Engineer: The target is an HMA domain-containing protein from bacteria, and the binder is a nanobody. The site poses a mixed problem. One helix face presents a histidine, a tyrosine and an isoleucine, which suit nonpolar contact, but also two acidic residues, which want polar or positive partners. Beside it, a helix end and loop offer small residues and another tyrosine. What suits one patch may offend its neighbor.

Target sequence: MPRPPAFGGMRLQPGSRSKRPSPRSATRLRNRYMEKKIVKIPAIGGHYSLIEMRDELSLLEGVKDVKVDITTKQARFIWETPATWEKIKERISAIGYPPQE
Starting nanobody: EVQLVESGGGLVQAGGSLRLSCAASGFTLSTYNNYWYRQAPGKEREWVAAITINGNTYYADSVKGRFTISRDNSKNTVYLQMNSLKPEDTAVYYCNVFRPRVGGTREDYWGQGTQVTVSS

This is the structural model for those sequences.
């Protein structure tokens, strides 16, 4: 995953460097990582199920990949922040693909 | 009565172009996701392209950049523009409409197909 380029002027503060990084840096900028979940979705019926789920999830920032196995009815979701499993689950359930957990 | 009728197939030389049409009757095409599939002799039917209710388009890797799916709602018709055709694109092409199983309602309709033959 390409790192975002940092832009902006950087200048040395000559005063005391007693401040630690702001709390927001810790919550916003951890190593980017992708989360993965494999679940059974009994309503998967064919390739169309993959297309429907991908199209719905295209509206959700952070979803990176969706794959399905039509035979096993399993789906694999890969995402990063701001997407979460709960948002993914909510969206696919609303269009008829509730996962078994 | 729901019908999907494909047309526009034929014989074309490699590198050529064809435009397939899928005309729908008995329902409004734009209220469903629309799909193109193809089946070459001795092979399983494979998905080619989709245009969704939201107007988004999706393509199989083997055709991405060469094929374009589009929809004309005033003519209740879906198109597949096929450019830079290769002999491996030779197949019967099928139009398909399918809707999710929400509330138990499901419609799965196929046309009869149109033959595309790409000679080298």
């Amino acid at each position: 995953m390409p790192r975002p380029p940092a832009f902006g002027g950087m200048r040395l503060q000559p005063g005391s460097r007693s401040k630690r990084p702001s709390p927001r840096s810790a919550t916003r900028l951890r190593n980017r990582y992708m989360e993965k979940k494999i679940v059974k979705i009994p309503a998967i019926g064919g390739h169309y199920s993959l297309i429907e789920m991908r199209d719905e999830l295209s509206l959700l920032e952070g979803v990176k990949d969706v794959k399905v196995d039509i035979t096993t009815k399993q789906a694999r979701f890969i995402w990063e922040t701001p997407a979460t499993w709960e948002k993914i689950k909510e969206r696919i359930s609303a269009i008829g693909y509730p996962p078994q957990e | 009565e729901v019908q999907l009728v494909e047309s526009g197939g034929g014989l074309v030389q490699a590198g050529g172009s064809l435009r397939l049409s899928c005309a729908a009757s008995g329902f409004t095409l734009s209220t469903y996701n629309n799909y193109w599939y193809r089946q070459a002799p001795g092979k399983e039917r494979e998905w080619v392209a989709a245009i969704t209710i939201n107007g988004n388009t999706y393509y199989a890797d083997s055709v991405k950049g060469r094929f374009t799916i589009s929809r004309d709602n005033s003519k209740n018709t879906v198109y597949l523009q096929m450019n830079s055709l290769k002999p491996e694109d030779t197949a019967v092409y099928y139009c398909n409409v399918f809707r999710p199983r929400v509330g138990g309602t499901r419609e799965d309709y196929w046309g009869q197909g149109t033959q595309v033959t790409v000679s080298s």

I number both chains sequentially as shown.

Analyst: Everything I report, structures and outcomes alike, is a computer model's prediction; no experiment has tested it. In the modelled starting complex, binder Y35 and W47 lie on the greasy part of the target helix, around H47, Y48 and I51, with A50 also against I51. Binder T52, N54, N56 and Y58 gather around target D55, all hydrogen-bonding to it. From CDR3, F98 rests on Y48 and R106 hydrogen-bonds to Y48.

Engineer: Start with N54D plus R101N. N54 hydrogen-bonds to target D55 and sits against it, while R101 has no steady target contact. Which direction does the predicted affinity move?

Analyst: Downward, by a large margin, so the starting design stays the working design. The model no longer finds a dependable placement for the binder. D54 would bring a negative charge to the negative D55, a likely source of repulsion, but the design doesn't separate the two swaps.

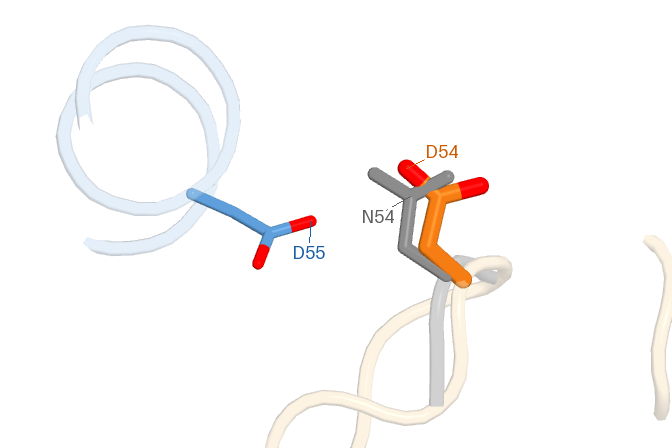
N54D laid onto the earlier design's pose, with the old side chain in gray, the new one in orange and target D55 in blue. These views use one predicted model apiece and draw its polar contacts as dashes; the text follows the consensus of the predictions, so the two can differ.

Engineer: Now Y35R with N54Y. Y35 packs against target Y48 and I51, and N54 has the D55 contacts just described. Assume both are introduced. Is binding predicted to drop?

Analyst: Yes, and severely; neither swap is kept. The predicted complex loses its defined arrangement. R35 gives up an aromatic ring beside Y48 and I51, which may matter, but N54Y changes at the same time and could share the blame.

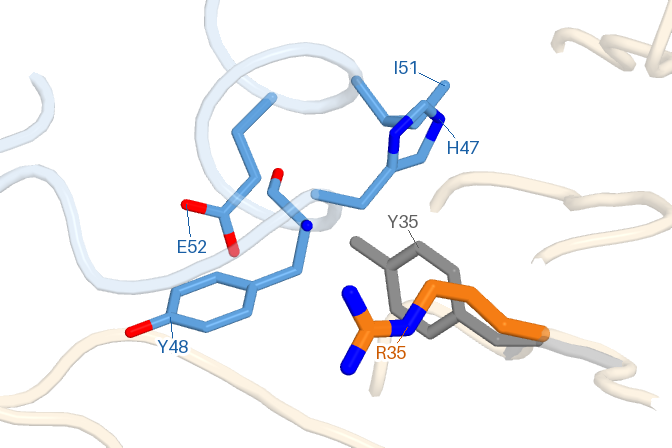
Y35R laid onto the earlier design's pose, near target H47, Y48, I51 and E52.

Engineer: Take T52N alone. T52 hydrogen-bonds to target D55 and lies against it. Does the swap render the binder less effective, as predicted?

Analyst: Yes, far less effective, and the working design is unchanged. No reliable docked arrangement comes back. The contacts don't explain this well: asparagine is polar too and could in principle still hydrogen-bond to D55.

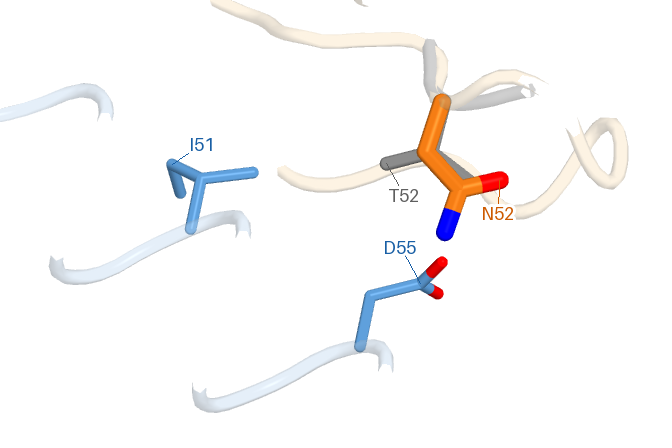
T52N laid onto the earlier design's pose, with target I51 and D55.

Engineer: And N56F? N56 is another residue that both hydrogen-bonds to D55 and packs against it. Does the swap reduce predicted binding?

Analyst: Yes, it reduces it drastically, so N56 stays. The model can't place this variant with any certainty. Phenylalanine's side chain can't hydrogen-bond, so it is probably a poor partner for a charged aspartate.

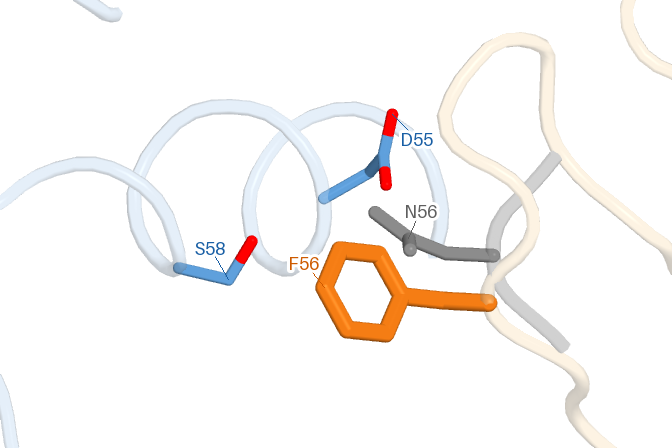
N56F, with target D55 and S58.

Engineer: Next, F98Y together with R101W. F98 packs on target Y48; R101 still has no steady contact. Would the pair be a gain or a loss for predicted binding?

Analyst: A gain, and a plain one. Both swaps carry forward, so the working design now has Y98 and W101. Y98 keeps the contact with Y48, while W101 covers target A94, I95 and G96. That new nonpolar contact is a likely contributor, though the pair was never split.

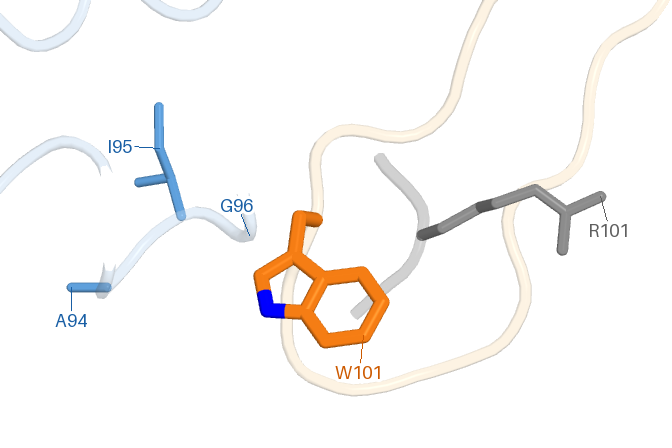
R101W, with the old binder laid onto the new pose, near target A94, I95 and G96.

Engineer: On that background, try N54D with Y98E. N54 hydrogen-bonds to D55, and Y98 rests on Y48. What happens to binding in this variant?

Analyst: It likely goes down, a long way, and both swaps are dropped. The interface isn't recovered in the model. Each swap adds a negative charge, one near D55 and one where a ring met Y48, with E52 close by. Repulsion is a reasonable suspicion, but the two can't be told apart.

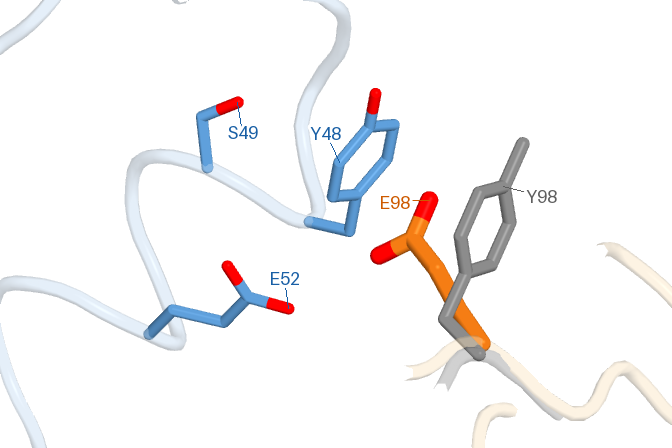
Y98E laid onto the earlier design's pose, near target Y48, S49 and E52.

Engineer: Then N54D with W101R. N54 is still bonded to D55, and W101 covers A94, I95 and G96. Which direction does predicted affinity move?

Analyst: Sharply downward, so N54 and W101 both remain. Once more the predicted pose is lost. Arginine gives up the tryptophan's broad nonpolar surface, and D54 again puts like charges together. Either could contribute; this design can't apportion the damage.

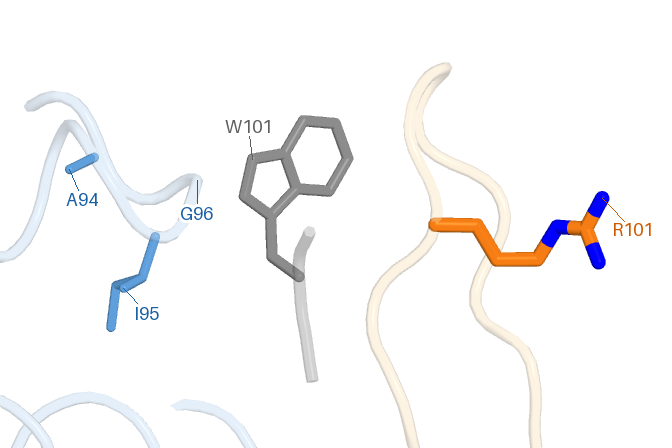
W101R laid onto the earlier design's pose, near target A94, I95 and G96.

Engineer: What about R106Y? In the working design R106 packs on target Y48, forms a salt bridge with E52 and hydrogen-bonds to Y97. Assume the swap is introduced. Is binding predicted to drop?

Analyst: Yes, very steeply, and R106 is retained. The model loses its grip on how the partners fit together. Tyrosine offers a ring for Y48 but no positive charge for E52, and losing that salt bridge is the likeliest reason.

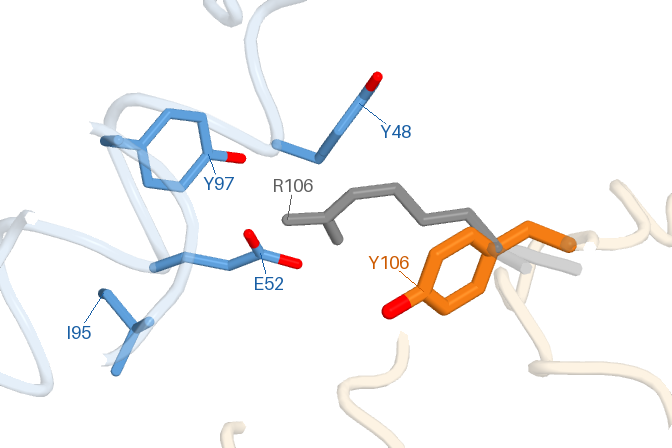
R106Y laid onto the earlier design's pose, near target Y48, E52, I95 and Y97.

Engineer: Consider Y35M with N56R. Y35 packs on Y48 and I51; N56 hydrogen-bonds to D55. Does the pair make the binder less effective, by prediction?

Analyst: Yes, much less effective, so the working design keeps Y35 and N56. The variant has no trustworthy modelled interface. Methionine is nonpolar but lacks tyrosine's ring, which may count against it here. A positive charge near D55 looks reasonable on paper, yet the pair leaves its own effect unknown.

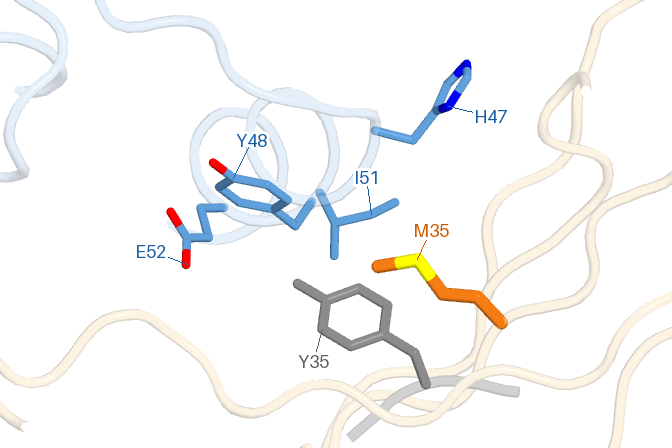
Y35M, with target H47, Y48, I51 and E52.

Engineer: N33P is a different kind of swap. N33, in CDR1, only grazes target E52. Does proline there reduce predicted binding?

Analyst: Yes, it reduces it heavily, and N33 stays. The predicted complex falls apart even though little direct contact was at stake. Proline restricts the backbone, so a disturbed loop is a plausible cause, but the contacts themselves don't show one.

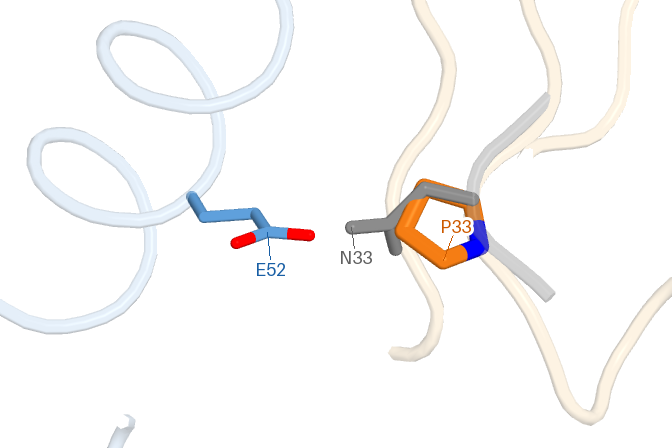
N33P laid onto the earlier design's pose, near target E52.

Engineer: Back to position 98, with Y98V. Y98 packs on target Y48. Would valine be a gain or a loss for predicted binding?

Analyst: A gain, again a plain one. V98 joins W101 in the working design. The smaller nonpolar side chain still touches Y48, the whole pose shifts, and R106 now packs on target Y97 as well. That added R106 contact may be part of the benefit.

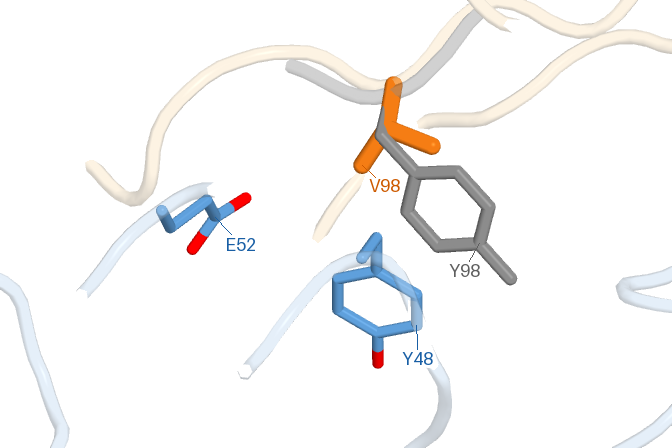
Y98V, with the old binder laid onto the new pose, near target Y48 and E52.

Engineer: Now N56R with D108V. N56 hydrogen-bonds to D55, and D108 has no steady target contact. What happens to binding in this variant?

Analyst: It likely goes down, plainly but without the collapse seen in other designs, and neither swap is adopted. R56 forms a salt bridge with D55, V108 packs on Y48, and the pose shifts. Those contacts look favorable, so they don't explain the loss; the shift may cost something elsewhere.

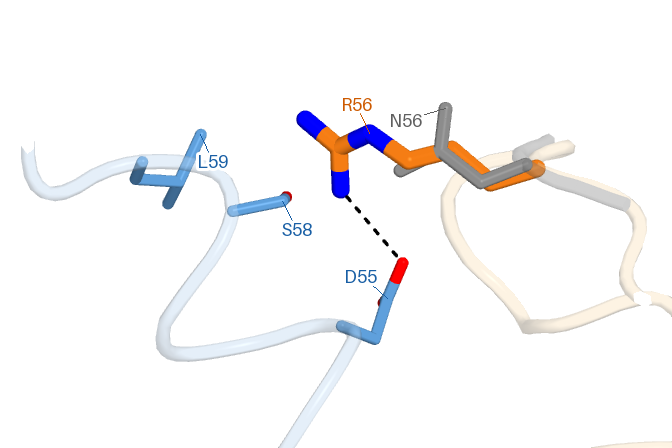
N56R, with target D55, S58 and L59.

Engineer: Test position 108 by itself, then, with D108S. The aspartate makes no steady contact with the target. Which direction does predicted affinity move?

Analyst: Upward, by a plain step, and S108 enters the working design beside V98 and W101. Serine makes no steady target contact either. Instead the pose shifts and R106 now packs on E52, in addition to its salt bridge there. The benefit is probably indirect, and the contacts don't show how the swap produces it.

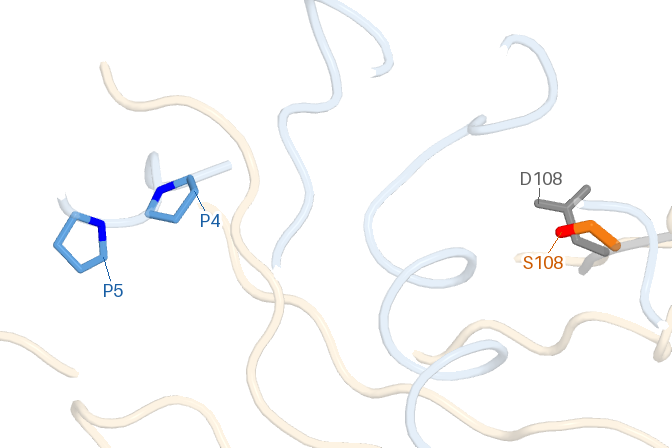
D108S, with target P4 and P5.

Engineer: R99S next. R99, also in CDR3, makes only marginal contact with target E52. Assume the swap is introduced. Is binding predicted to drop?

Analyst: No, it's predicted to stay about level, so the working design keeps R99. S99 sits just as lightly near E52. The arginine's charge seems to do little work at this spot.

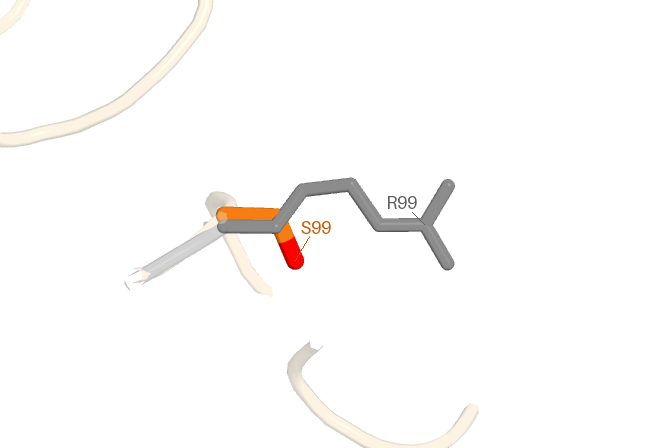
R99S, where no target residue is close enough to be drawn.

Engineer: And R99K, which keeps the positive charge but changes the side chain? The starting point is the same slight brush with E52. Is the binder predicted to be less effective?

Analyst: No; about equally effective, and R99 remains. K99 also stays at the fringe of E52. With so little contact before or after, the exact side chain probably matters little.

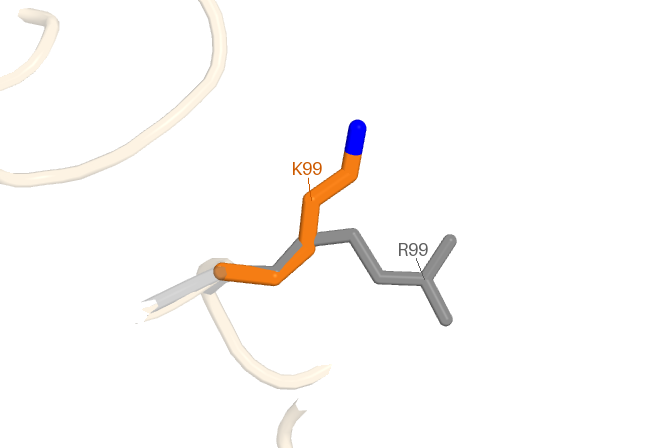
R99K, where no target residue is close enough to be drawn.

Engineer: Return to position 52 with T52S. T52 hydrogen-bonds to D55 and packs on it. Does serine reduce predicted binding?

Analyst: Yes, it reduces it plainly, so threonine stays. S52 keeps both the hydrogen bond and the packing, so the listed contacts don't account for the loss. Serine lacks threonine's methyl group, and that bit of nonpolar surface may be missed.

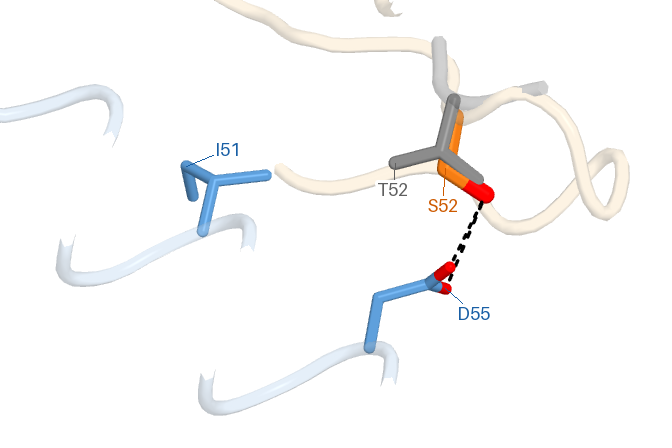
T52S, with target I51 and D55.

Engineer: Then go the other way with T52L, giving up the hydrogen bond to D55 for a larger nonpolar side chain. Would that be a gain or a loss for predicted binding?

Analyst: Neither one; it comes out about the same, and T52 is kept. L52 packs on I51 as well as D55, while neighboring A50 loses its contact with I51. The added nonpolar contact may offset the lost hydrogen bond.

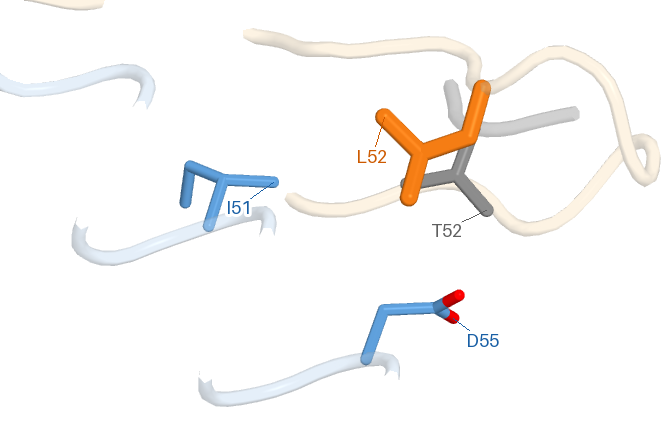
T52L, with target I51 and D55.

Engineer: Consider T52N with R106M. T52 has its D55 contacts. R106 now packs on Y48, E52 and Y97, forms a salt bridge with E52, and hydrogen-bonds to Y97 and to the backbone of I95. What happens to binding?

Analyst: It likely goes down, very far, and both swaps are rejected. The model offers no dependable pose. Methionine can't replace arginine's charge opposite E52, but T52N alone also failed badly in the starting design, so the loss can't be pinned on position 106.

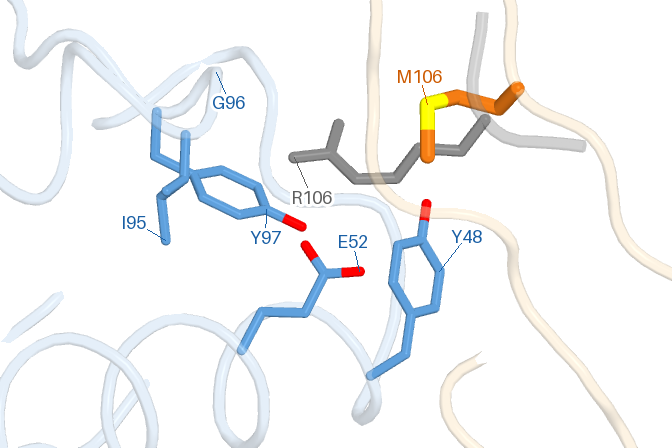
R106M laid onto the earlier design's pose, near target Y48, E52, I95, G96 and Y97.

Engineer: Which design stands as the overall best?

Analyst: The one carrying F98V, R101W and D108S relative to the start. It is predicted to bind far better than the starting design, with a confidently modelled interface, though whether it really binds is unknown.

Final design: EVQLVESGGGLVQAGGSLRLSCAASGFTLSTYNNYWYRQAPGKEREWVAAITINGNTYYADSVKGRFTISRDNSKNTVYLQMNSLKPEDTAVYYCNVVRPWVGGTRESYWGQGTQVTVSS

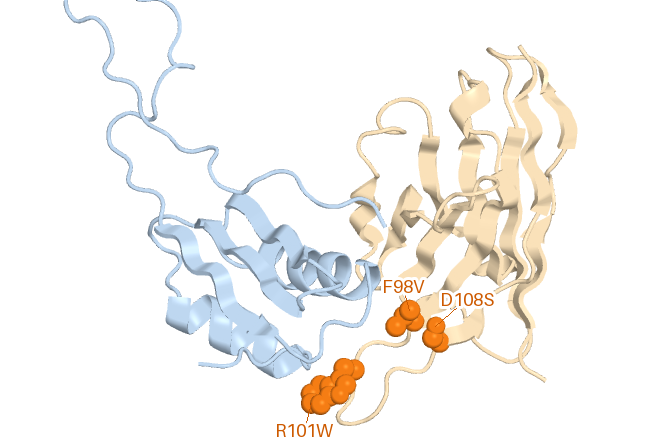
The whole final complex, with the target in pale blue, the binder in pale orange and the side chains that differ from the start as orange spheres.

Engineer: So what does this target want from a binder?

Analyst: The predictions favor matching each patch with its own chemistry. Around acidic D55, they favor keeping N54 and N56 as polar partners. Phenylalanine at 56 fails, and every design with aspartate at 54 collapses, though always alongside a second swap. Arginine at 56 was tried only in losing pairs, so its own effect is open. Position 52 accepts threonine or leucine, does worse with serine, and fails with asparagine, so a hydrogen bond alone doesn't settle it.

Opposite E52, the predictions favor arginine at 106, which also reaches Y48, I95 and Y97. Tyrosine there fails by itself.

On the nonpolar side, they favor a modest nonpolar residue such as valine at 98 against Y48, and tryptophan at 101 over A94, I95 and G96, though tryptophan's share of the gain was never isolated. Y35 is best left alone, with the caution that its replacements were tested only in pairs. W47, A50 and Y58 also line the interface but were never varied.

Away from the main contacts, 99 tolerates change, serine at 108 helps indirectly, and proline at 33 is one to avoid. Contact counts little if the loop carrying it can't hold its shape.